# Changing a nanobody against ribosomal protein uL24

Target, bacterial large ribosomal subunit protein uL24: MSIPRIKKGDTVAAIAGVNAGKSGKVLQVVPAKGRVLVEGVNLGKKTLRKTQDTPQGGIVEKEKPMALSNVLLYCPECKKGVRTGRAQDGERRTRKCKSCGHAFDS

Starting nanobody binder, numbered sequentially: QVQLAETGGGLVQPGGARTLSCAASESLSSFFSVGWYRQAPGKPRELVAEINIYGFTHYGDSLKGRFTISRDNAANTVNLQMNNLAPEDTALYYCNAAKRLGPYRQLYWGQGTQVTVSS

Predicted starting complex, target first:
């Protein structure tokens, strides 16, 4: 079974649109729609009502889904989004930075 | 109550430099991101710089190369180094912070500090 290119908890960099150059951790992948939620990226505003249980209502932000094709896995050694290859680590396959060989699945 | 306090504003000559500092009433580690916005009279508030808890930075498009944001965890401050200032940089500069609130990000703002780049 192949390893997904992007999975929850990965650090990714946005490569297109108004969010290009922003990086964050993947909060959720929605595979059926080809979408991803990235912490701090593609933010929208929302107004929350003040209640006795939520006294800090008001305007907040929420990550909006963005296309998986618009993100790359962030390599901490290259300090940018990179393409990945696969490598054998014992009996399993792992994701590896094509530029520097950094292993993402250690 | 989260409180953010900006310092370092004032009058600066064109070509000059200035460092803004933002102190928070609680540890900066409790915020997912902190940063700076600015607003000139009659213009919308715009992003200057932000830095998240993981160290990633992002700058406004028109500010590339002149401004640097940094986090000083020991002093519990977020600093904005501004170089080569020009009259168009005249604005009220606001410290901003974001905290995770379930699926949302709660925003906090300082009162602002004025930077004026004179003739």

Nothing here is measured: all structures and effects on binding are a model's predictions.

## Step 1: R105->L and Q106->R

Problem: With R105->L and Q106->R in the binder's CDR3, is predicted binding tighter, looser or the same?

Solution: Tighter, and this becomes the parent sequence. L105 gives up arginine's salt bridge and packing with target E61, but keeps the backbone hydrogen bond to it and still rests against target L43, a suitable hydrophobic partner. R106, like the glutamine, only grazes the target, while binder F32 gains contact with target G40. Neither change can be credited alone.

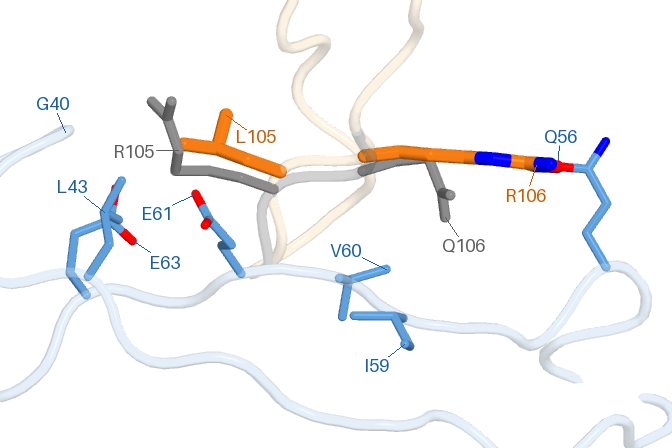
R105->L and Q106->R near target L43, V60 and E61, with old side chains gray, new ones orange and target residues blue. Dashes in these pictures mark polar contacts in a single prediction; a bond that most other predictions lack is treated as absent in the text.

## Step 2: Y54->H

Problem: Is complex formation predicted to be favoured or disfavoured by Y54->H in CDR2?

Solution: Neither, so the parent sequence stays. Histidine keeps tyrosine's hydrogen bond to target E39 but loses the packing against target K25, which appears dispensable.

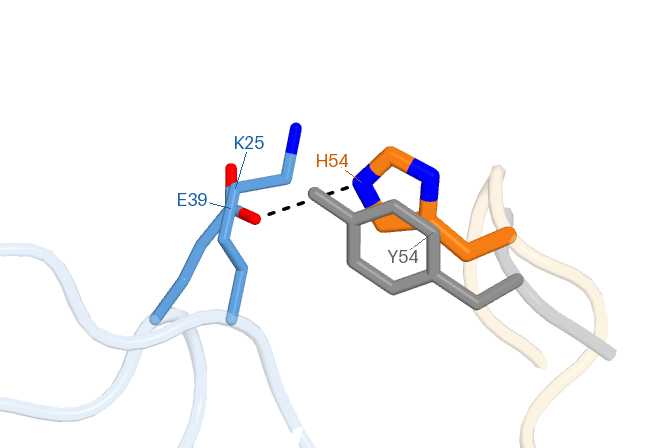
Y54->H beside target K25 and E39.

## Step 3: S30->N

Problem: Does S30->N in CDR1 strengthen or weaken the modelled complex?

Solution: It does neither, and is not kept. Neither serine nor asparagine touches the target consistently. Binder Y54 picks up packing against target E39, with no evident benefit.

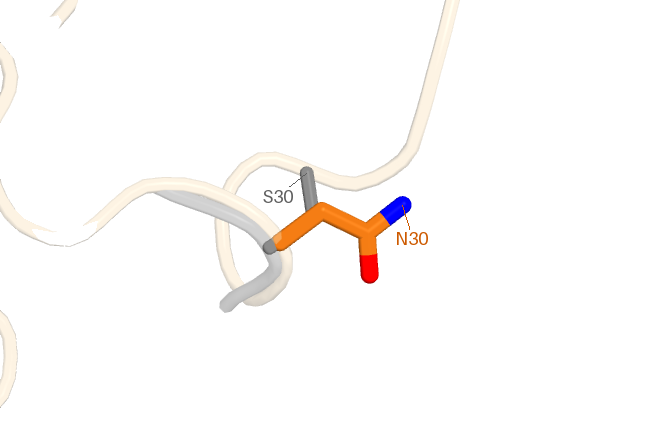
S30->N, with no target residue near enough to draw.

## Step 4: F32->Y and F56->L

Problem: What is the predicted verdict on F32->Y in CDR1 with F56->L in CDR2: tighter, looser or the same?

Solution: About the same, so both are set aside. Y32 still lies against target E39 and G40 and adds a hydrogen bond to the E39 backbone. The smaller L56 holds target S23 and Y74 but loses T11, while binder H58 gains contact with target G21.

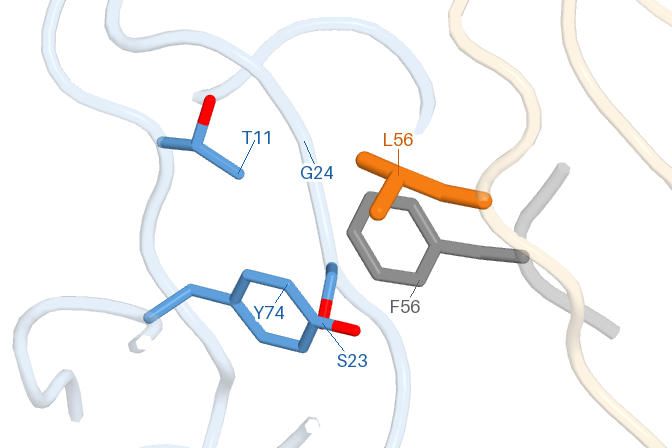
F56->L with target T11, S23 and Y74.

## Step 5: F32->W and Y104->L

Problem: Do F32->W in CDR1 and Y104->L in CDR3 favour or disfavour the predicted complex?

Solution: They strongly disfavour it and are dropped. The model cannot place this binder reliably. In the parent sequence, F32 covers target E39 and G40, and Y104 lies against target K46, L48, V60 and K62. Tryptophan may be too bulky, or leucine too small.

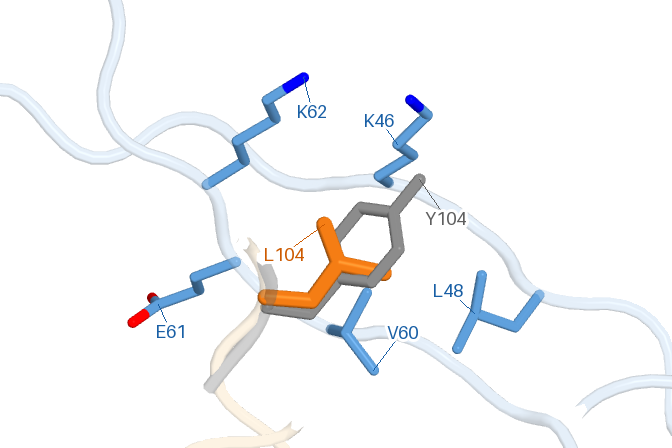
Y104->L among target K46, L48, V60 and K62.

## Step 6: Y54->R and L105->F

Problem: Do Y54->R in CDR2 and L105->F in CDR3 strengthen or weaken the modelled complex?

Solution: They weaken it greatly and are discarded. No dependable binding arrangement emerges, so the new contacts are unknown. The pair disturbs both Y54's site at target K25 and E39 and L105's at target L43 and E61; this step cannot apportion the blame.

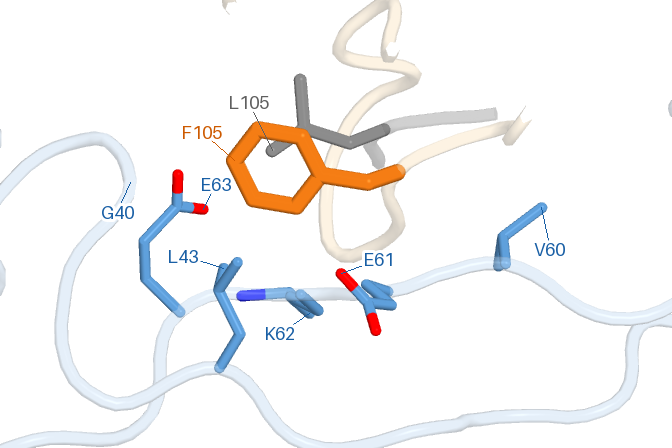
L105->F laid onto the parent sequence's pose, near target L43, E61 and E63.

## Step 7: N52->D and I53->V

Problem: With N52->D and I53->V in CDR2, is predicted binding tighter, looser or the same?

Solution: Much the same, and the parent sequence stands. Aspartate brushes target S23 as the similarly sized asparagine does, and neither residue at binder position 53 makes lasting target contact.

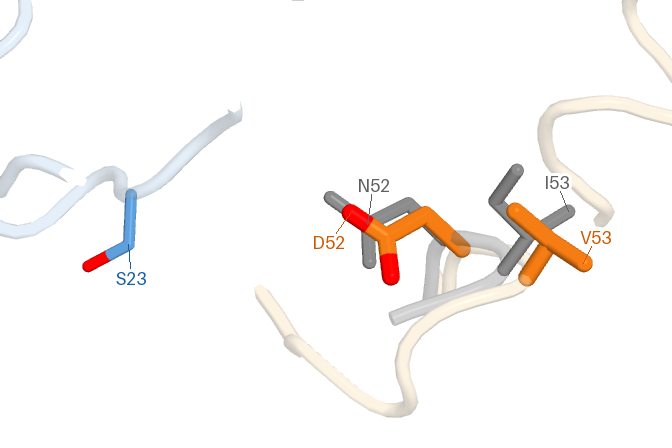
N52->D and I53->V near target S23.

## Step 8: F56->D and Y104->F

Problem: Is complex formation predicted to be favoured or disfavoured by F56->D in CDR2 with Y104->F in CDR3?

Solution: Heavily disfavoured, so neither is kept. The binder's placement becomes uncertain. Aspartate puts a charge where a ring packed against target T11, S23 and Y74, plausibly a costly swap, but the loss of binder Y104's hydroxyl may also matter.

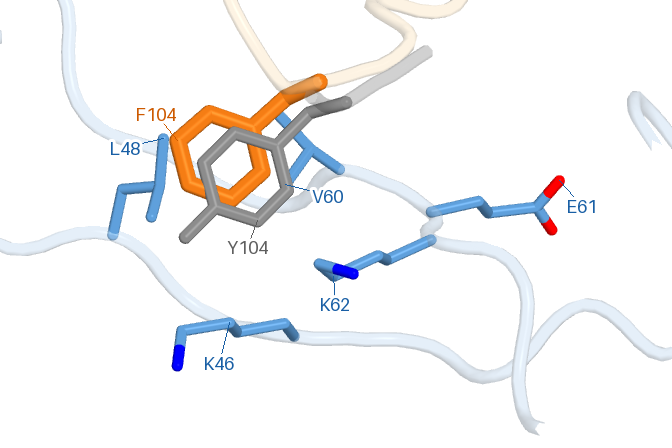
Y104->F laid onto the parent sequence's pose, among target K46, L48, V60 and K62.

## Step 9: N52->G

Problem: Does N52->G in CDR2 strengthen or weaken the modelled complex?

Solution: It weakens it and is dropped. The light touch on target S23 disappears, and binder Y54 loses both its packing on target K25 and its hydrogen bond to target E39. Flexible glycine may loosen the loop that positions Y54.

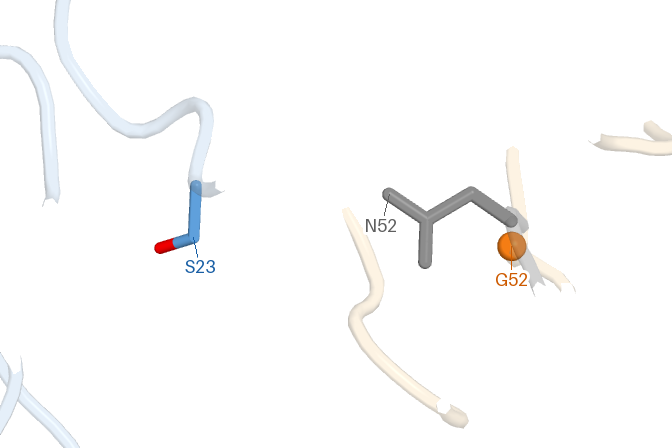
N52->G near target S23.

## Step 10: Y104->Q and L105->H

Problem: What is the predicted verdict on Y104->Q with L105->H in CDR3: tighter, looser or the same?

Solution: Looser, so the parent sequence stays. Q104 retains target V60 and K62 but loses K46 and L48. H105 keeps the backbone bond to target E61, packs against it and hydrogen-bonds to target E63, but leaves target L43. The new polar contact apparently cannot repay the lost hydrophobic packing.

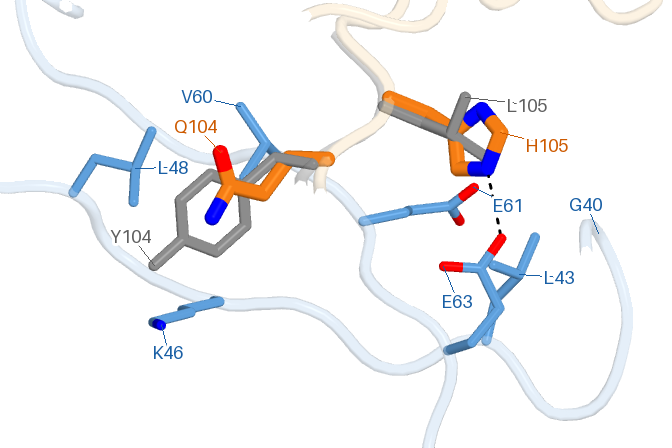
Y104->Q and L105->H with target L43, K46, L48, V60, E61 and E63.

## Step 11: S33->R

Problem: Does S33->R in CDR1 favour or disfavour the predicted complex?

Solution: It favours it, giving a new parent sequence. Serine has no stable target contact, whereas the long, positive arginine reaches target E61. The resulting salt bridge probably explains the gain, as E61 has lacked one since step 1.

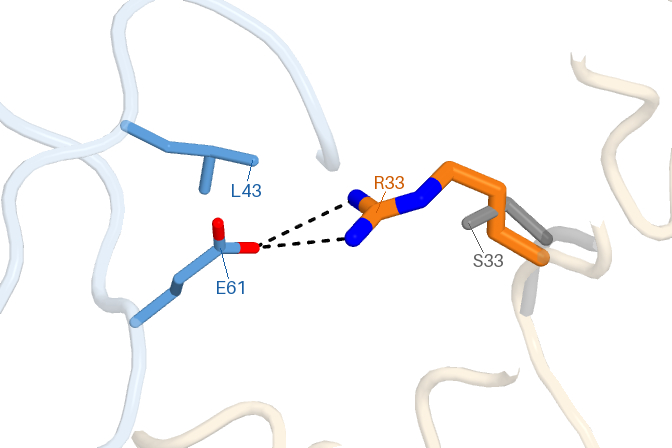
S33->R beside target L43 and E61.

## Step 12: F32->Y

Problem: Does F32->Y alone, in CDR1, strengthen or weaken the modelled complex?

Solution: It does neither, and is not adopted. The ring still covers target E39 and G40. Its added hydrogen bond to the E39 backbone may merely replace one with water.

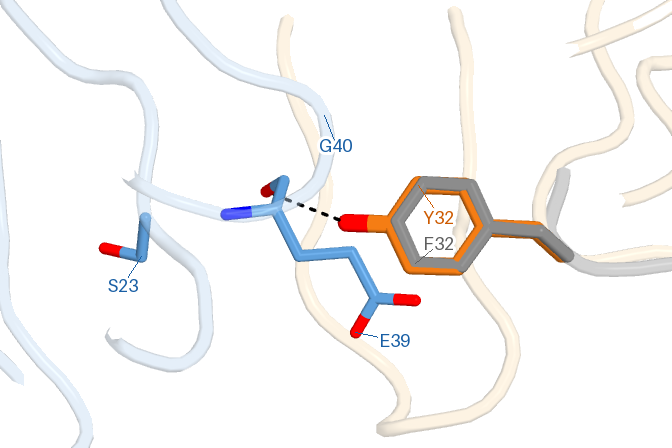
F32->Y beside target E39 and G40.

## Step 13: F56->G and Y104->I

Problem: With F56->G in CDR2 and Y104->I in CDR3, is predicted binding tighter, looser or the same?

Solution: Far looser, and both are discarded. G56 loses target T11 and Y74 and scarcely meets S23, while I104 keeps only target V60 of tyrosine's partners. Stripping two packing sites at once likely accounts for the drop.

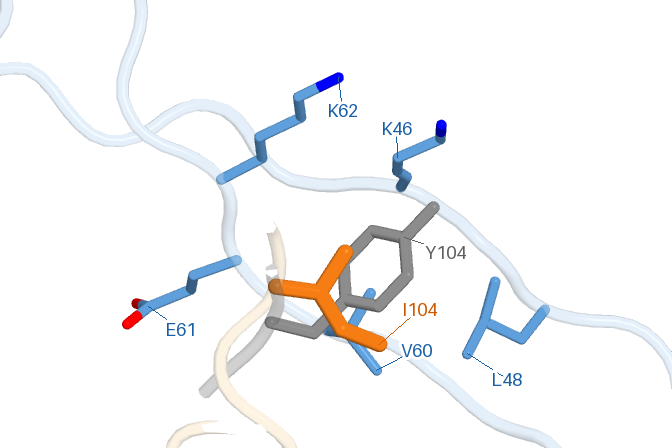
Y104->I among target K46, L48, V60 and K62.

## Step 14: Y54->R

Problem: Is complex formation predicted to be favoured or disfavoured by Y54->R alone, in CDR2?

Solution: Neither, so tyrosine stays. Arginine turns the hydrogen bond with target E39 into a salt bridge and still packs on target K25, but sits near that lysine's positive charge. Binder R100 also loses its own bridge to E39, so gains and losses seem to cancel.

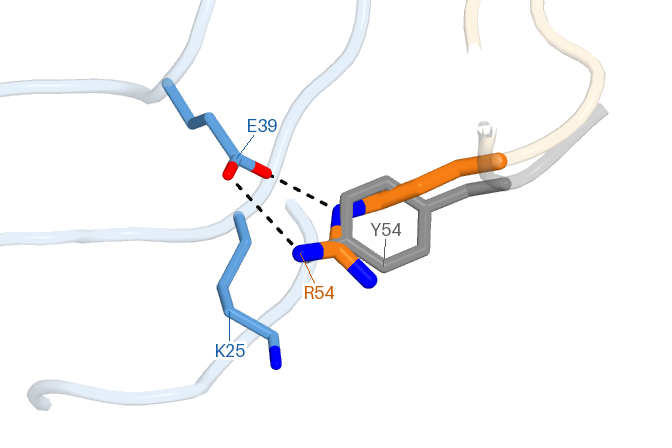
Y54->R beside target K25 and E39.

## Step 15: P103->K

Problem: Does P103->K in CDR3 strengthen or weaken the modelled complex?

Solution: It does neither, and is not kept. Proline skims target E61, K62 and E63. Lysine packs against K62 but forms no salt bridge with either glutamate, which may be why it adds little.

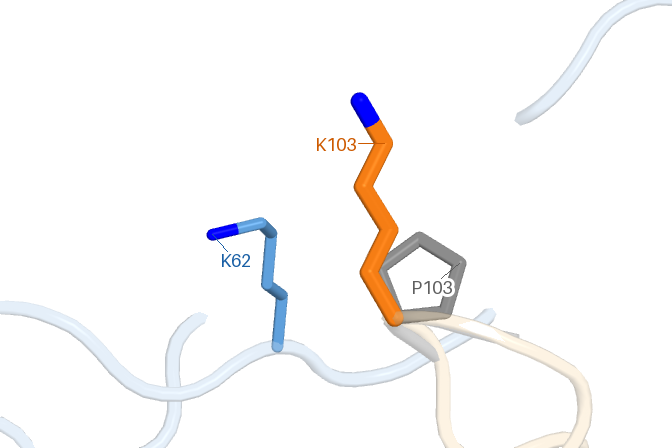
P103->K beside target K62.

## Step 16: Y104->K

Problem: What is the predicted verdict on Y104->K in CDR3: tighter, looser or the same?

Solution: Looser, so it is dropped. Lysine packs only on target V60 and brings a like charge near target K46. Binder L107 gains a backbone hydrogen bond to target I59, which apparently cannot make up for the ring's broad coverage.

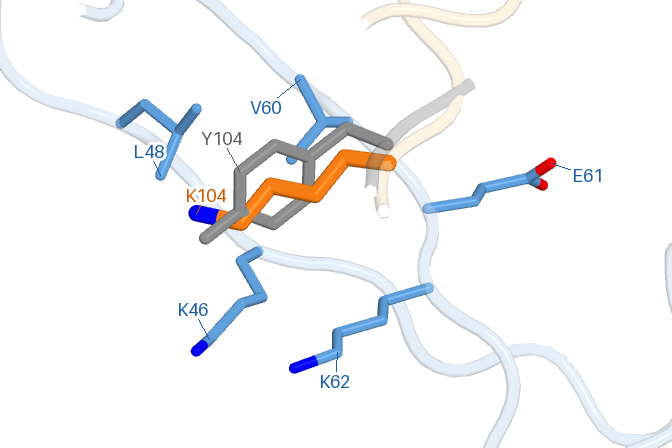
Y104->K among target K46, L48, V60 and K62.

## Step 17: L105->F

Problem: Does L105->F alone, in CDR3, favour or disfavour the predicted complex?

Solution: It strongly disfavours it, and leucine stays. The ring keeps leucine's contacts and adds packing on target E61 and E63, but the binder loses R33's salt bridge to target E61 and Y54's hydrogen bond to target E39. New contacts from binder R33, R100 and R106 to target G40, E39 and I59, respectively, do not compensate. The bulkier ring probably shifts the fit, and may explain step 6 too.

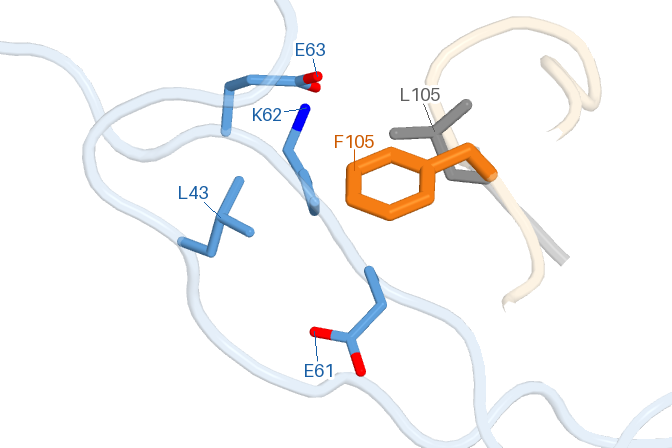
L105->F with target L43, E61 and E63.

## Step 18: Y54->F and Y104->S

Problem: Do Y54->F in CDR2 and Y104->S in CDR3 strengthen or weaken the modelled complex?

Solution: They weaken it greatly and are set aside. Lacking a hydroxyl, F54 loses the hydrogen bond to target E39, and it also leaves target K25. Little S104 touches only target V60. Either loss could contribute.

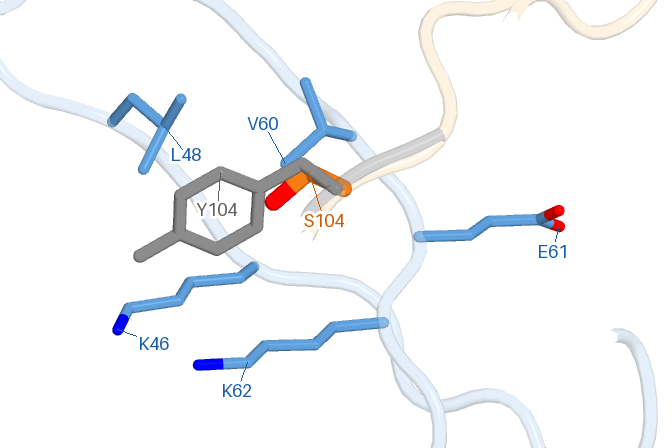
Y104->S among target K46, L48, V60 and K62.

## Step 19: N52->D and L101->E

Problem: With N52->D in CDR2 and L101->E in CDR3, is predicted binding tighter, looser or the same?

Solution: Tighter, and both are carried forward. D52 still only brushes target S23, E101 grazes target Q56 where leucine made no regular contact, and binder R106 now packs on target V60. These small shifts do not clearly explain the gain. Added negative charge may suit this lysine-rich target, although N52->D brought no benefit alongside I53->V.

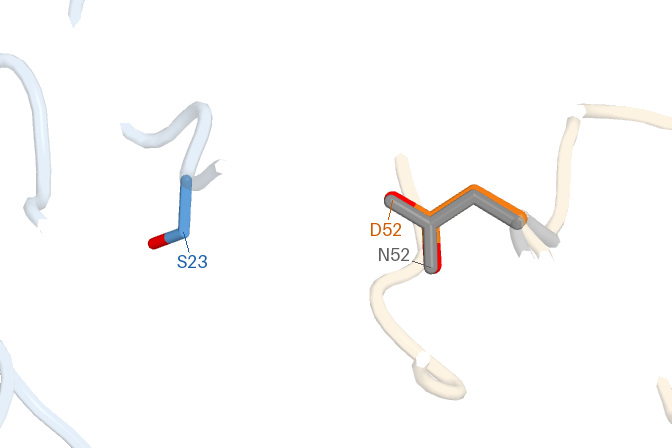
N52->D near target S23.

## The resulting design

The best design carries S33->R, N52->D, L101->E, R105->L and Q106->R, and is predicted to bind far better than the start, with a confidently modelled interface.

Final sequence: QVQLAETGGGLVQPGGARTLSCAASESLSSFFRVGWYRQAPGKPRELVAEIDIYGFTHYGDSLKGRFTISRDNAANTVNLQMNNLAPEDTALYYCNAAKREGPYLRLYWGQGTQVTVSS

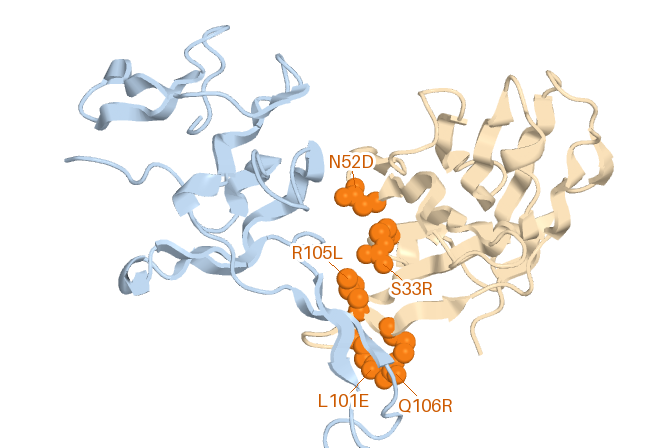
The final complex, with the target pale blue, the binder pale orange and side chains that differ from the start as orange spheres.

## What the target wants

The predictions favour tyrosine at binder position 104, spanning target K46, L48, V60 and K62. Every variant replacing it fares worse, though only lysine is tried alone. Beside it, they favour leucine at 105, against target L43 and backbone-bonded to target E61.

The target's glutamates pair with binder arginines: R33 with E61, and R100 with E39 and E63. Binder position 54 appears to need a hydrogen-bond donor for target E39, with tyrosine, histidine and arginine all serving. Phenylalanine or tyrosine suits binder position 32, and a ring or leucine at 56 covers target S23 and Y74. The final design also keeps D52 and E101, whose joint benefit remains unexplained.

The predictions argue against phenylalanine at binder position 105, lysine at 104 and glycine at 52 and, less certainly because they come in pairs, aspartate or glycine at 56 and tryptophan at 32.